# Fitting a nanobody to a helix and strand of a CopG family regulator

This site on a bacterial CopG family transcriptional regulator asks a binder to handle two kinds of chemistry at once. A helix rich in glycine and alanine offers little side-chain surface to grip, while the neighbouring strand presents long, positively charged side chains and polar backbone groups. Covering either means replacing their interactions with water. All structures and binding effects described here come from computation, and none has been measured.

Target sequence: MVSQEKRIGVVALAIHDRQARAASVNSIISQYADLVVGRMGVPYRERGLSIIALLVDGNTDALGAMTGKLGNIPGVKVRSVLLTAAGRELSPKEDS

Starting nanobody (VHH): EVQLVESGGGLVQAGGSLRLSCVASGITISDDYLAWYRQPPGNERDWVATIEDGNTFYADSVKGRFTVSRDNAKNTLYLQMNSLEPEDTATYYCWDQDDRIWGQGTLVTVSS

Numbering runs sequentially along each chain, without an antibody scheme. In the starting model, binder residues Y37, R45, W47, F57 and K63 cover the target's helical stretch from T60 to N72. Binder E52, D53, Q97 and D98 meet the target strand from K77 to S80, and binder Y33 spans both regions. Each mutant is made from, and compared with, the best design so far, called the incumbent.

## R100→E

R100→E, in the binder's CDR3, is predicted to boost binding. Arginine hydrogen-bonds to the backbone of target I73 and V76, whereas glutamate lies against target K77 and forms a salt bridge with it. Elsewhere, binder R45 gains a backbone hydrogen bond with target N72, and binder Y33 stops packing against target T67. The new charge pair plausibly outweighs the losses, and this mutant becomes the incumbent.

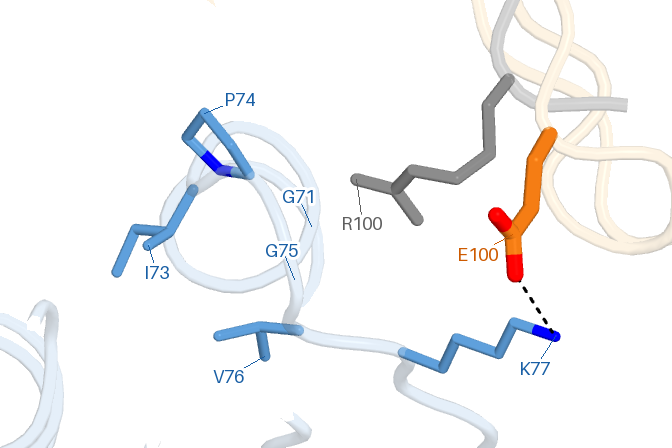
R100→E is shown with the old side chain in gray, the new one in orange and target residues, including I73, V76 and K77, in blue. Only one of the repeated predictions is pictured each time, with dashes for its possible hydrogen bonds; the discussion ignores those that don't recur across predictions.

## D53→Y

In CDR2, D53→Y is predicted to diminish binding. Aspartate forms a salt bridge with target R79. Tyrosine still hydrogen-bonds to that arginine and rests against it, but these neutral contacts apparently cannot replace an opposite charge. D53 stays.

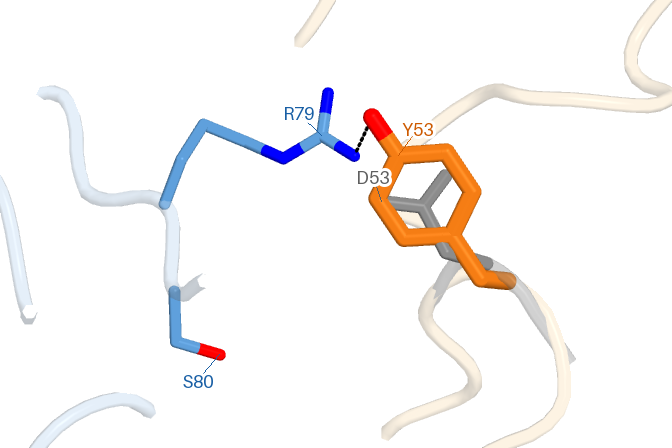
D53→Y is shown beside target R79 and S80.

## Y33→D

The CDR1 mutation Y33→D is predicted to diminish binding sharply. The incumbent's tyrosine leans on target R79, while the mutant has no reliable bound arrangement. An acid near arginine sounds attractive, but aspartate may be too short to fill the space left by the ring. The incumbent stands.

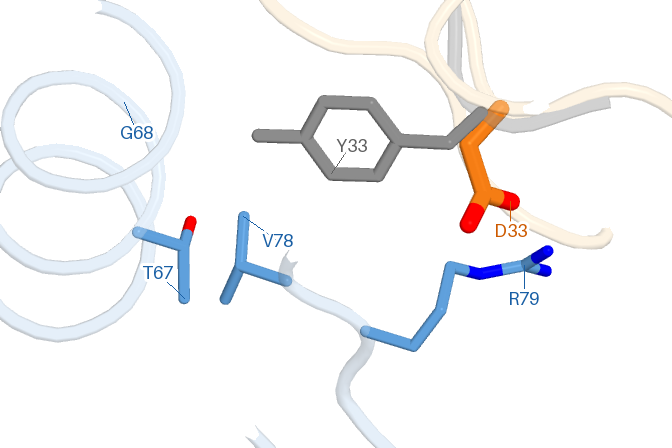
Y33→D is laid onto the earlier design's pose, with target T67, G68, V78 and R79.

## E100→L

With E100→L in CDR3, binding is predicted to diminish. Glutamate both packs and pairs its charge with target K77, whereas leucine finds no lasting contact. Lysine has a hydrocarbon stem, but hydrophobicity alone seems insufficient to hold this position against it. E100 is retained.

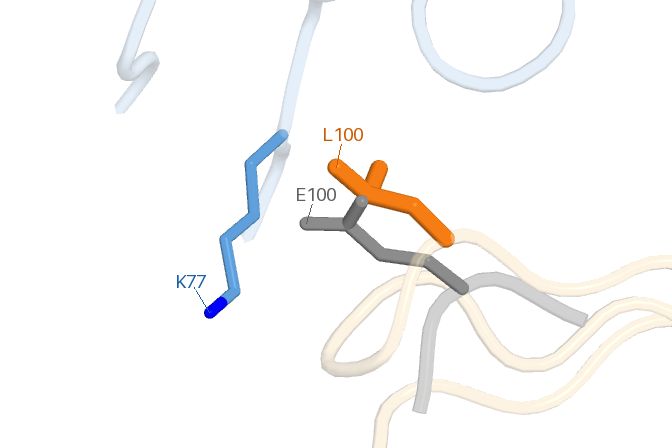
E100→L appears next to target K77.

## Q97→L

Q97→L, also in CDR3, is predicted to diminish binding greatly. Glutamine lies along target K77 and V78 and hydrogen-bonds to the V78 backbone. The leucine mutant cannot be placed with confidence and is dropped. Leucine has similar bulk but no amide, so it could leave a covered backbone group without a partner.

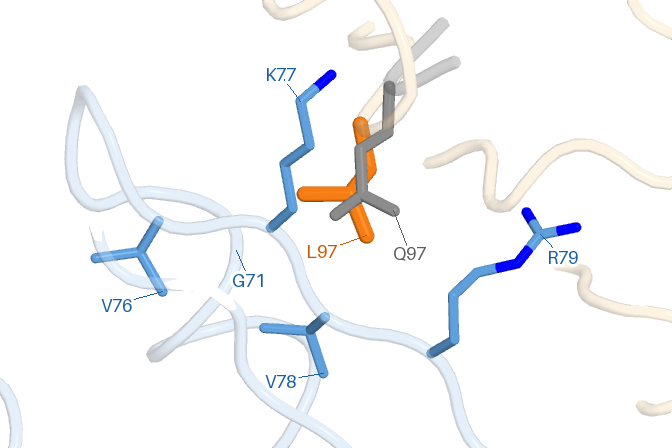
Q97→L is drawn with target residues including K77, V78 and R79.

## Y58→D

Y58→D in CDR2 leaves predicted binding about the same. Both side chains only graze target D61, which may explain why neither removing the ring nor adding a like charge matters much. The incumbent keeps Y58.

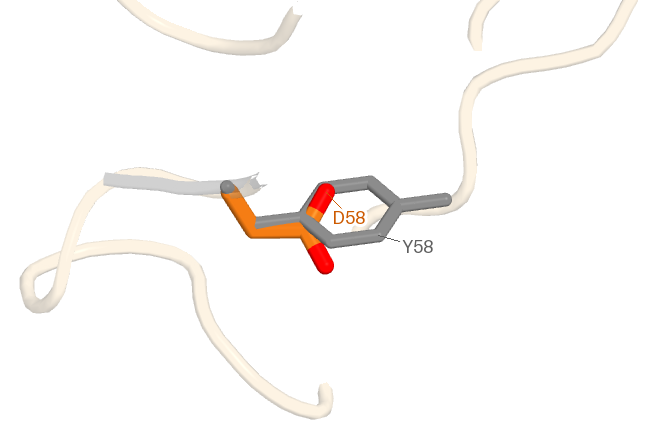
Y58→D is shown with no target residue close enough to be drawn.

## D53→F

D53→F is predicted to diminish binding substantially. The CDR2 salt bridge to target R79 gives way to a glancing contact, so D53 stays. Tyrosine's milder penalty at this position suggests that its hydroxyl salvages part of the interaction, which phenylalanine, lacking both charge and hydroxyl, cannot do.

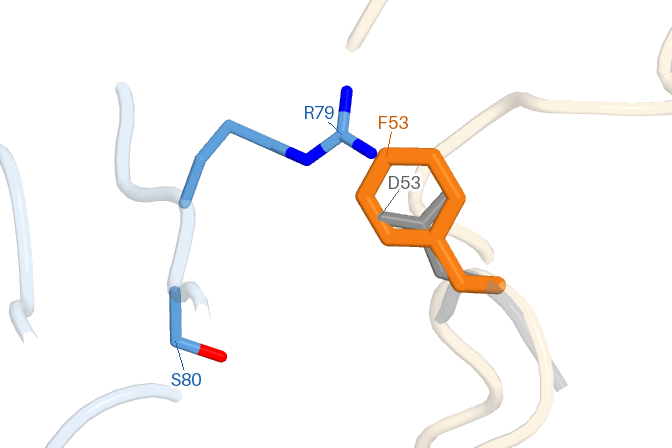
D53→F is shown with target R79 and S80.

## E52→D

The CDR2 mutation E52→D is predicted to diminish binding severely. Glutamate packs against target R79 and S80, forms a salt bridge with R79, and hydrogen-bonds to both the side chain and backbone of S80. Aspartate yields no trustworthy model of the complex and is not kept. It has the same charge but one fewer methylene, pointing to reach as the likely problem.

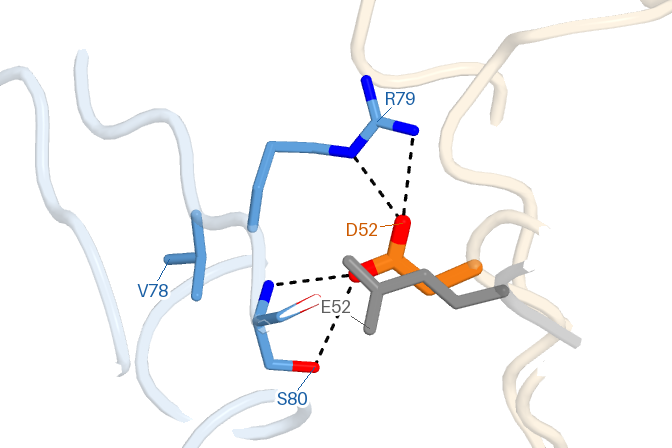
E52→D appears alongside target V78, R79 and S80.

## Y33→R

Y33→R in CDR1 is predicted to boost binding. Where tyrosine rests on target R79, arginine packs against V78 and hydrogen-bonds to the side chain and backbone of T67. Its long stem and hydrogen-donating tip appear to let it engage strand and helix together, despite the positive charge nearby. R33 joins E100 in the new incumbent.

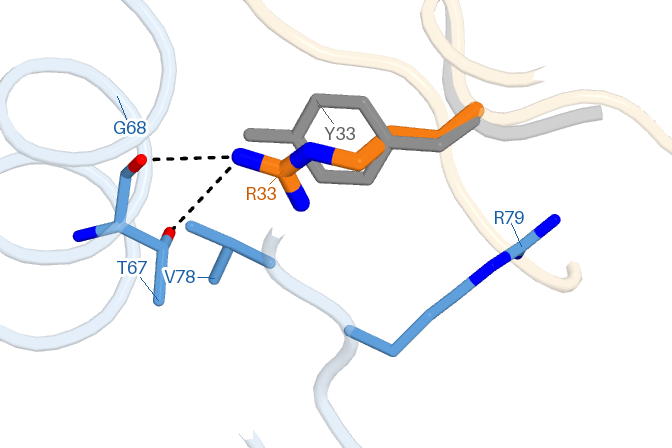
Y33→R is shown among target T67, G68, V78 and R79.

## E52→Q

E52→Q is predicted to diminish binding by a wide margin. Glutamine preserves the hydrogen bonds to target S80 but loses the packing against R79 and S80. Binder F57 also leaves target L82, while binder D60 moves away from the like-charged target D61. Glutamate's charge may help seat CDR2 near R79, although this incumbent shows no direct salt bridge between them. E52 remains.

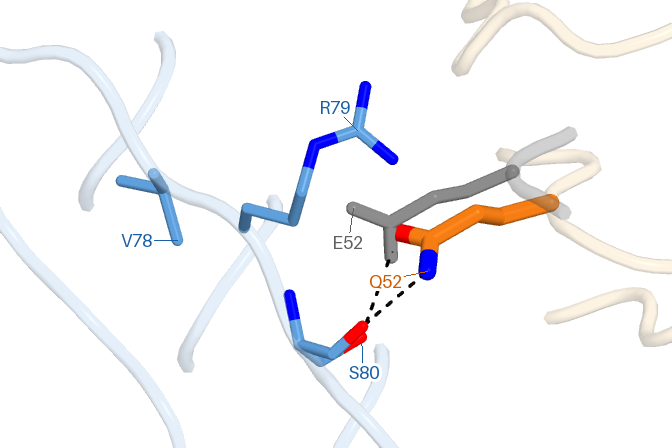
E52→Q is drawn beside target V78, R79 and S80.

## Q97→L with R33 present

On the incumbent carrying R33, Q97→L is again predicted to diminish binding sharply. Glutamine still contacts target K77 and V78 and bonds to the V78 backbone, and leucine again gives no dependable placement. The new CDR1 contacts do not appear to compensate, so Q97 stays.

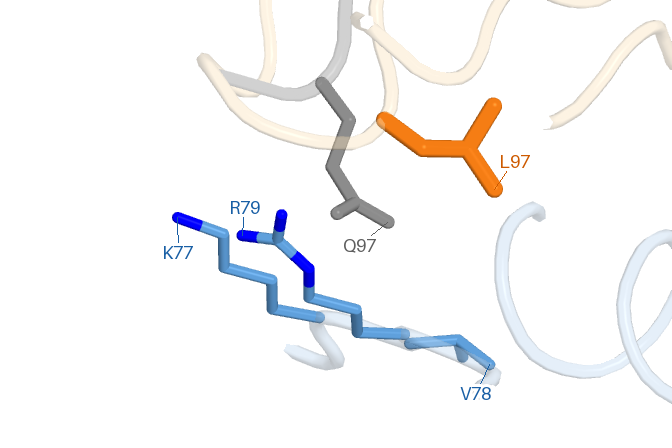
Q97→L is shown against target K77, V78 and R79.

## R33→N

For R33→N in CDR1, binding is predicted to diminish greatly. Arginine hydrogen-bonds to target T67 and lies against V78, while the mutant's position on the target is unresolved. Asparagine can also donate hydrogen bonds, but probably not across the same distance. R33 is kept.

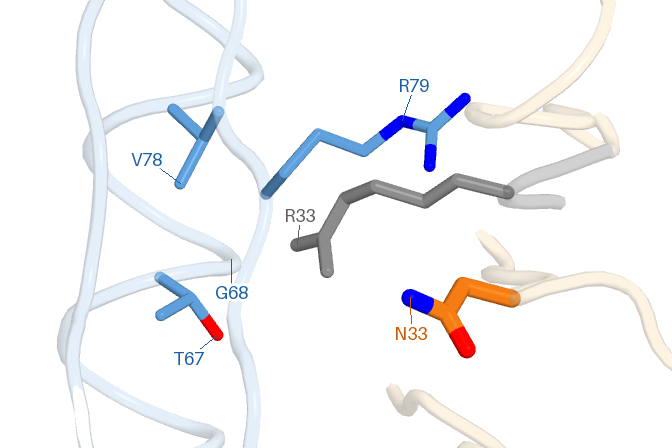
R33→N appears with target T67, G68, V78 and R79.

## D32→E

D32→E, in CDR1, is predicted to boost binding. Aspartate only brushes target R79, glutamate has no persistent target contact, and binder D98 loses its salt bridge to R79. These contacts do not explain the gain. The mutant becomes the incumbent, carrying E32, R33 and E100.

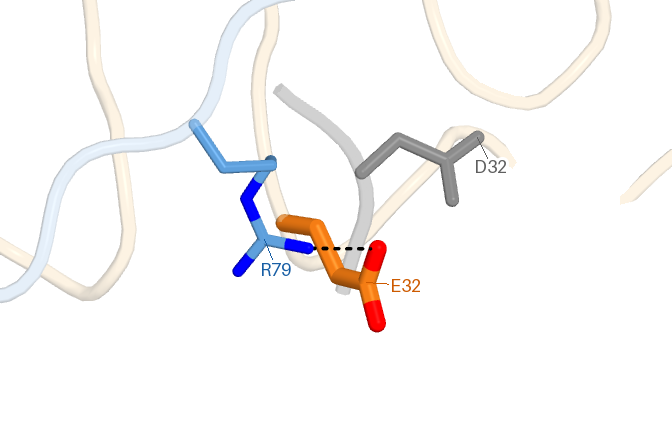
D32→E is shown with target R79.

## F57→L

F57→L in CDR2 is predicted to diminish binding. Phenylalanine covers target T60, G64 and L82, whereas leucine reaches only the first two. Both are hydrophobic, so the ring's advantage probably lies in its broader surface, which extends from the helix to the strand. F57 stays.

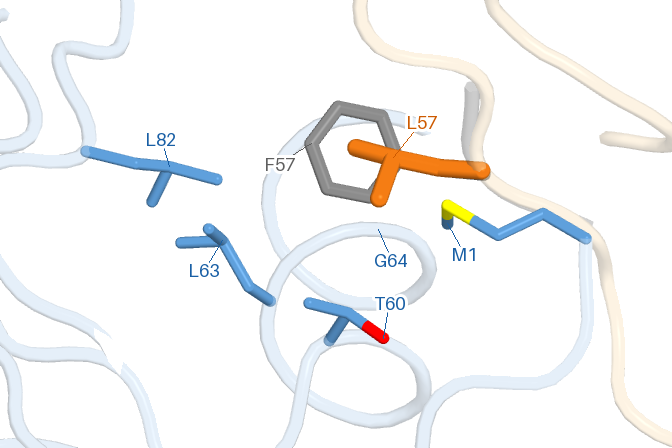
F57→L is drawn with target residues including T60, G64 and L82.

## Q97→T

The CDR3 mutation Q97→T is predicted to diminish binding. Threonine maintains packing against target K77 and V78 but loses the hydrogen bond to the V78 backbone.

The surrounding network also shifts. Binder D31 gains a backbone hydrogen bond with target R79, and binder D98 gains one with K77 plus a salt bridge to R79. Meanwhile, binder D53 and E100 lose their salt bridges to R79 and K77, respectively. Together with the leucine results, this suggests that glutamine's backbone bond matters, though the rearrangement may share the blame. Q97 is retained.

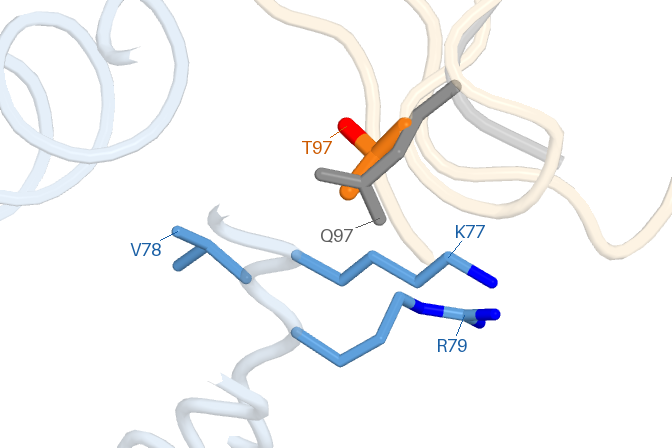
Q97→T is shown beside target K77, V78 and R79.

## R33→V

R33→V is predicted to diminish binding steeply. In this incumbent, the CDR1 arginine packs against target T67 and V78 as well as hydrogen-bonding to T67. The valine mutant settles into no convincing complex, perhaps because its short, branched side chain offers neither reach nor polar groups. The incumbent is unchanged.

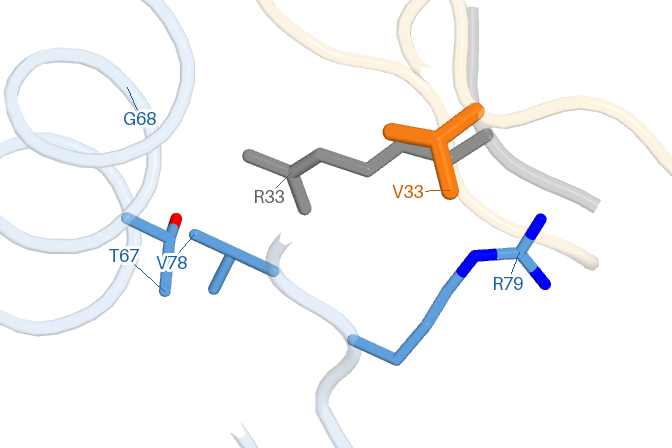
R33→V appears among target T67, G68, V78 and R79.

## T56→F

With T56→F in CDR2, predicted binding is essentially unchanged. Neither residue engages the target consistently, even though neighbouring binder F57 does. The extra hydrophobic surface presumably has nothing to cover, and the mutation is not carried forward.

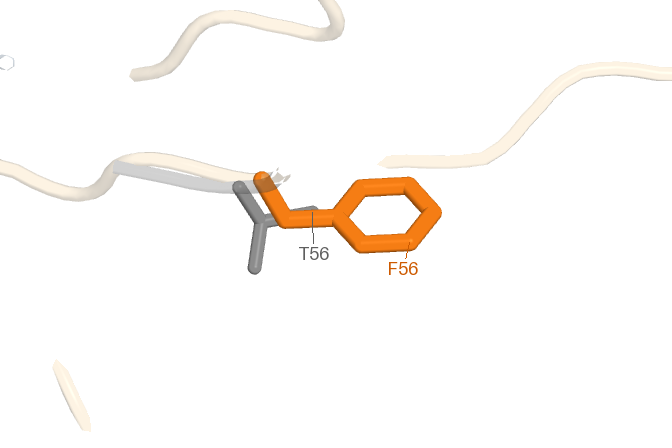
T56→F is shown without target residues, as none is near enough to draw.

## R33→L

R33→L in CDR1 is predicted to diminish binding heavily. Leucine rests on target R79, giving up arginine's hydrogen bonds to T67 and its packing against T67 and V78. Binder D98 regains its salt bridge to R79, but that apparently cannot offset losing this link to the helix. R33 remains.

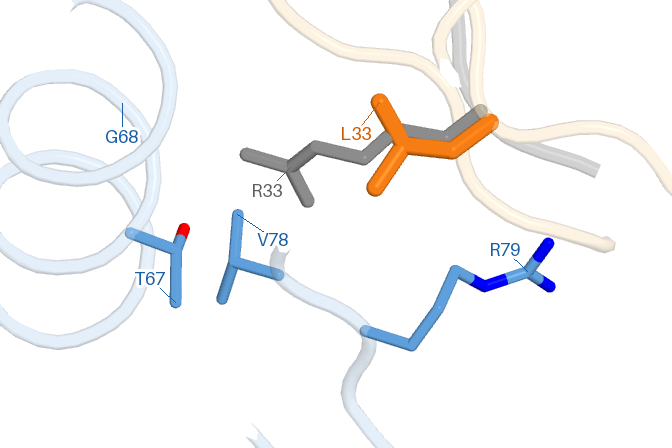
R33→L is drawn with target T67, G68, V78 and R79.

## D53→E

D53→E is predicted to leave binding about where it is. Either acid forms the salt bridge to target R79. Given the aromatic mutants here, this CDR2 position seems to depend on charge more than exact length, unlike its neighbour E52. The incumbent keeps D53.

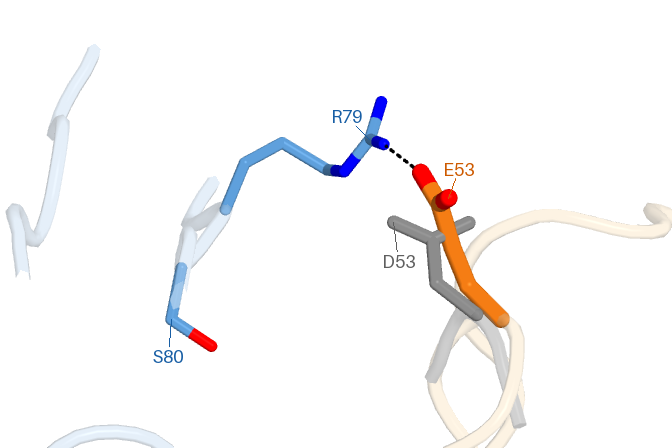
D53→E is shown next to target R79 and S80.

## D32→E/Y33→R/R100→E

The best design overall carries D32→E/Y33→R/R100→E. Together these mutations are predicted to boost binding greatly over the starting nanobody, and the interface is modelled with confidence.

Final sequence: EVQLVESGGGLVQAGGSLRLSCVASGITISDERLAWYRQPPGNERDWVATIEDGNTFYADSVKGRFTVSRDNAKNTLYLQMNSLEPEDTATYYCWDQDDEIWGQGTLVTVSS

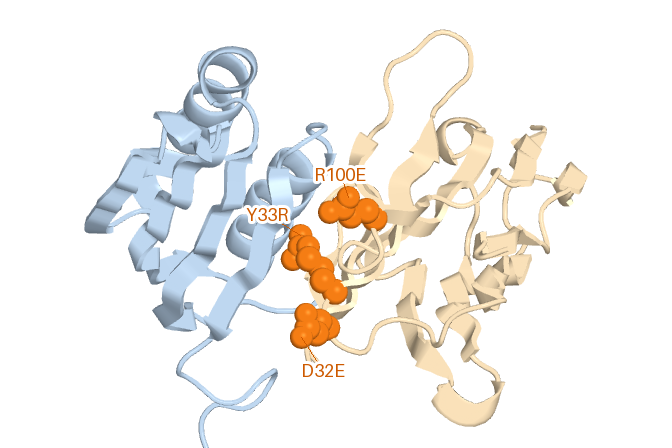
The whole final complex shows the target in pale blue and the binder in pale orange, with the side chains of D32→E/Y33→R/R100→E as orange spheres.

## What this target wants from a binder

Along the target strand, the predictions favor well-placed acids: binder E100 against K77, and either aspartate or glutamate at binder position 53 against R79. Position 52 is stricter, apparently needing both the length and charge of glutamate to engage target R79 and S80. Binder Q97 supplies a hydrogen bond to the target V78 backbone that threonine does not reproduce.

Between helix and strand, the predictions favor side chains that touch both. Binder R33 links target T67 to V78, and binder F57 spans target T60, G64 and L82. Glutamate is also preferred at binder position 32, for no evident contact reason.

The framework completes the modelled interface, with binder W47 over target G64, A65 and G68, binder Y37 and R45 at target N72, and binder K63 paired with target D61. These positions are not varied, so their preferences remain unknown, as does the cost of binder D60 lying near target D61.

The predictions argue against short or aliphatic side chains at binder position 33, aromatics at 53, and leucine at 57, 97 or 100. The mutations tried at 56 and 58 make little difference. Above all, they favor matching each side chain's reach and hydrogen bonding to its local partner over simply adding negative charge near a basic strand.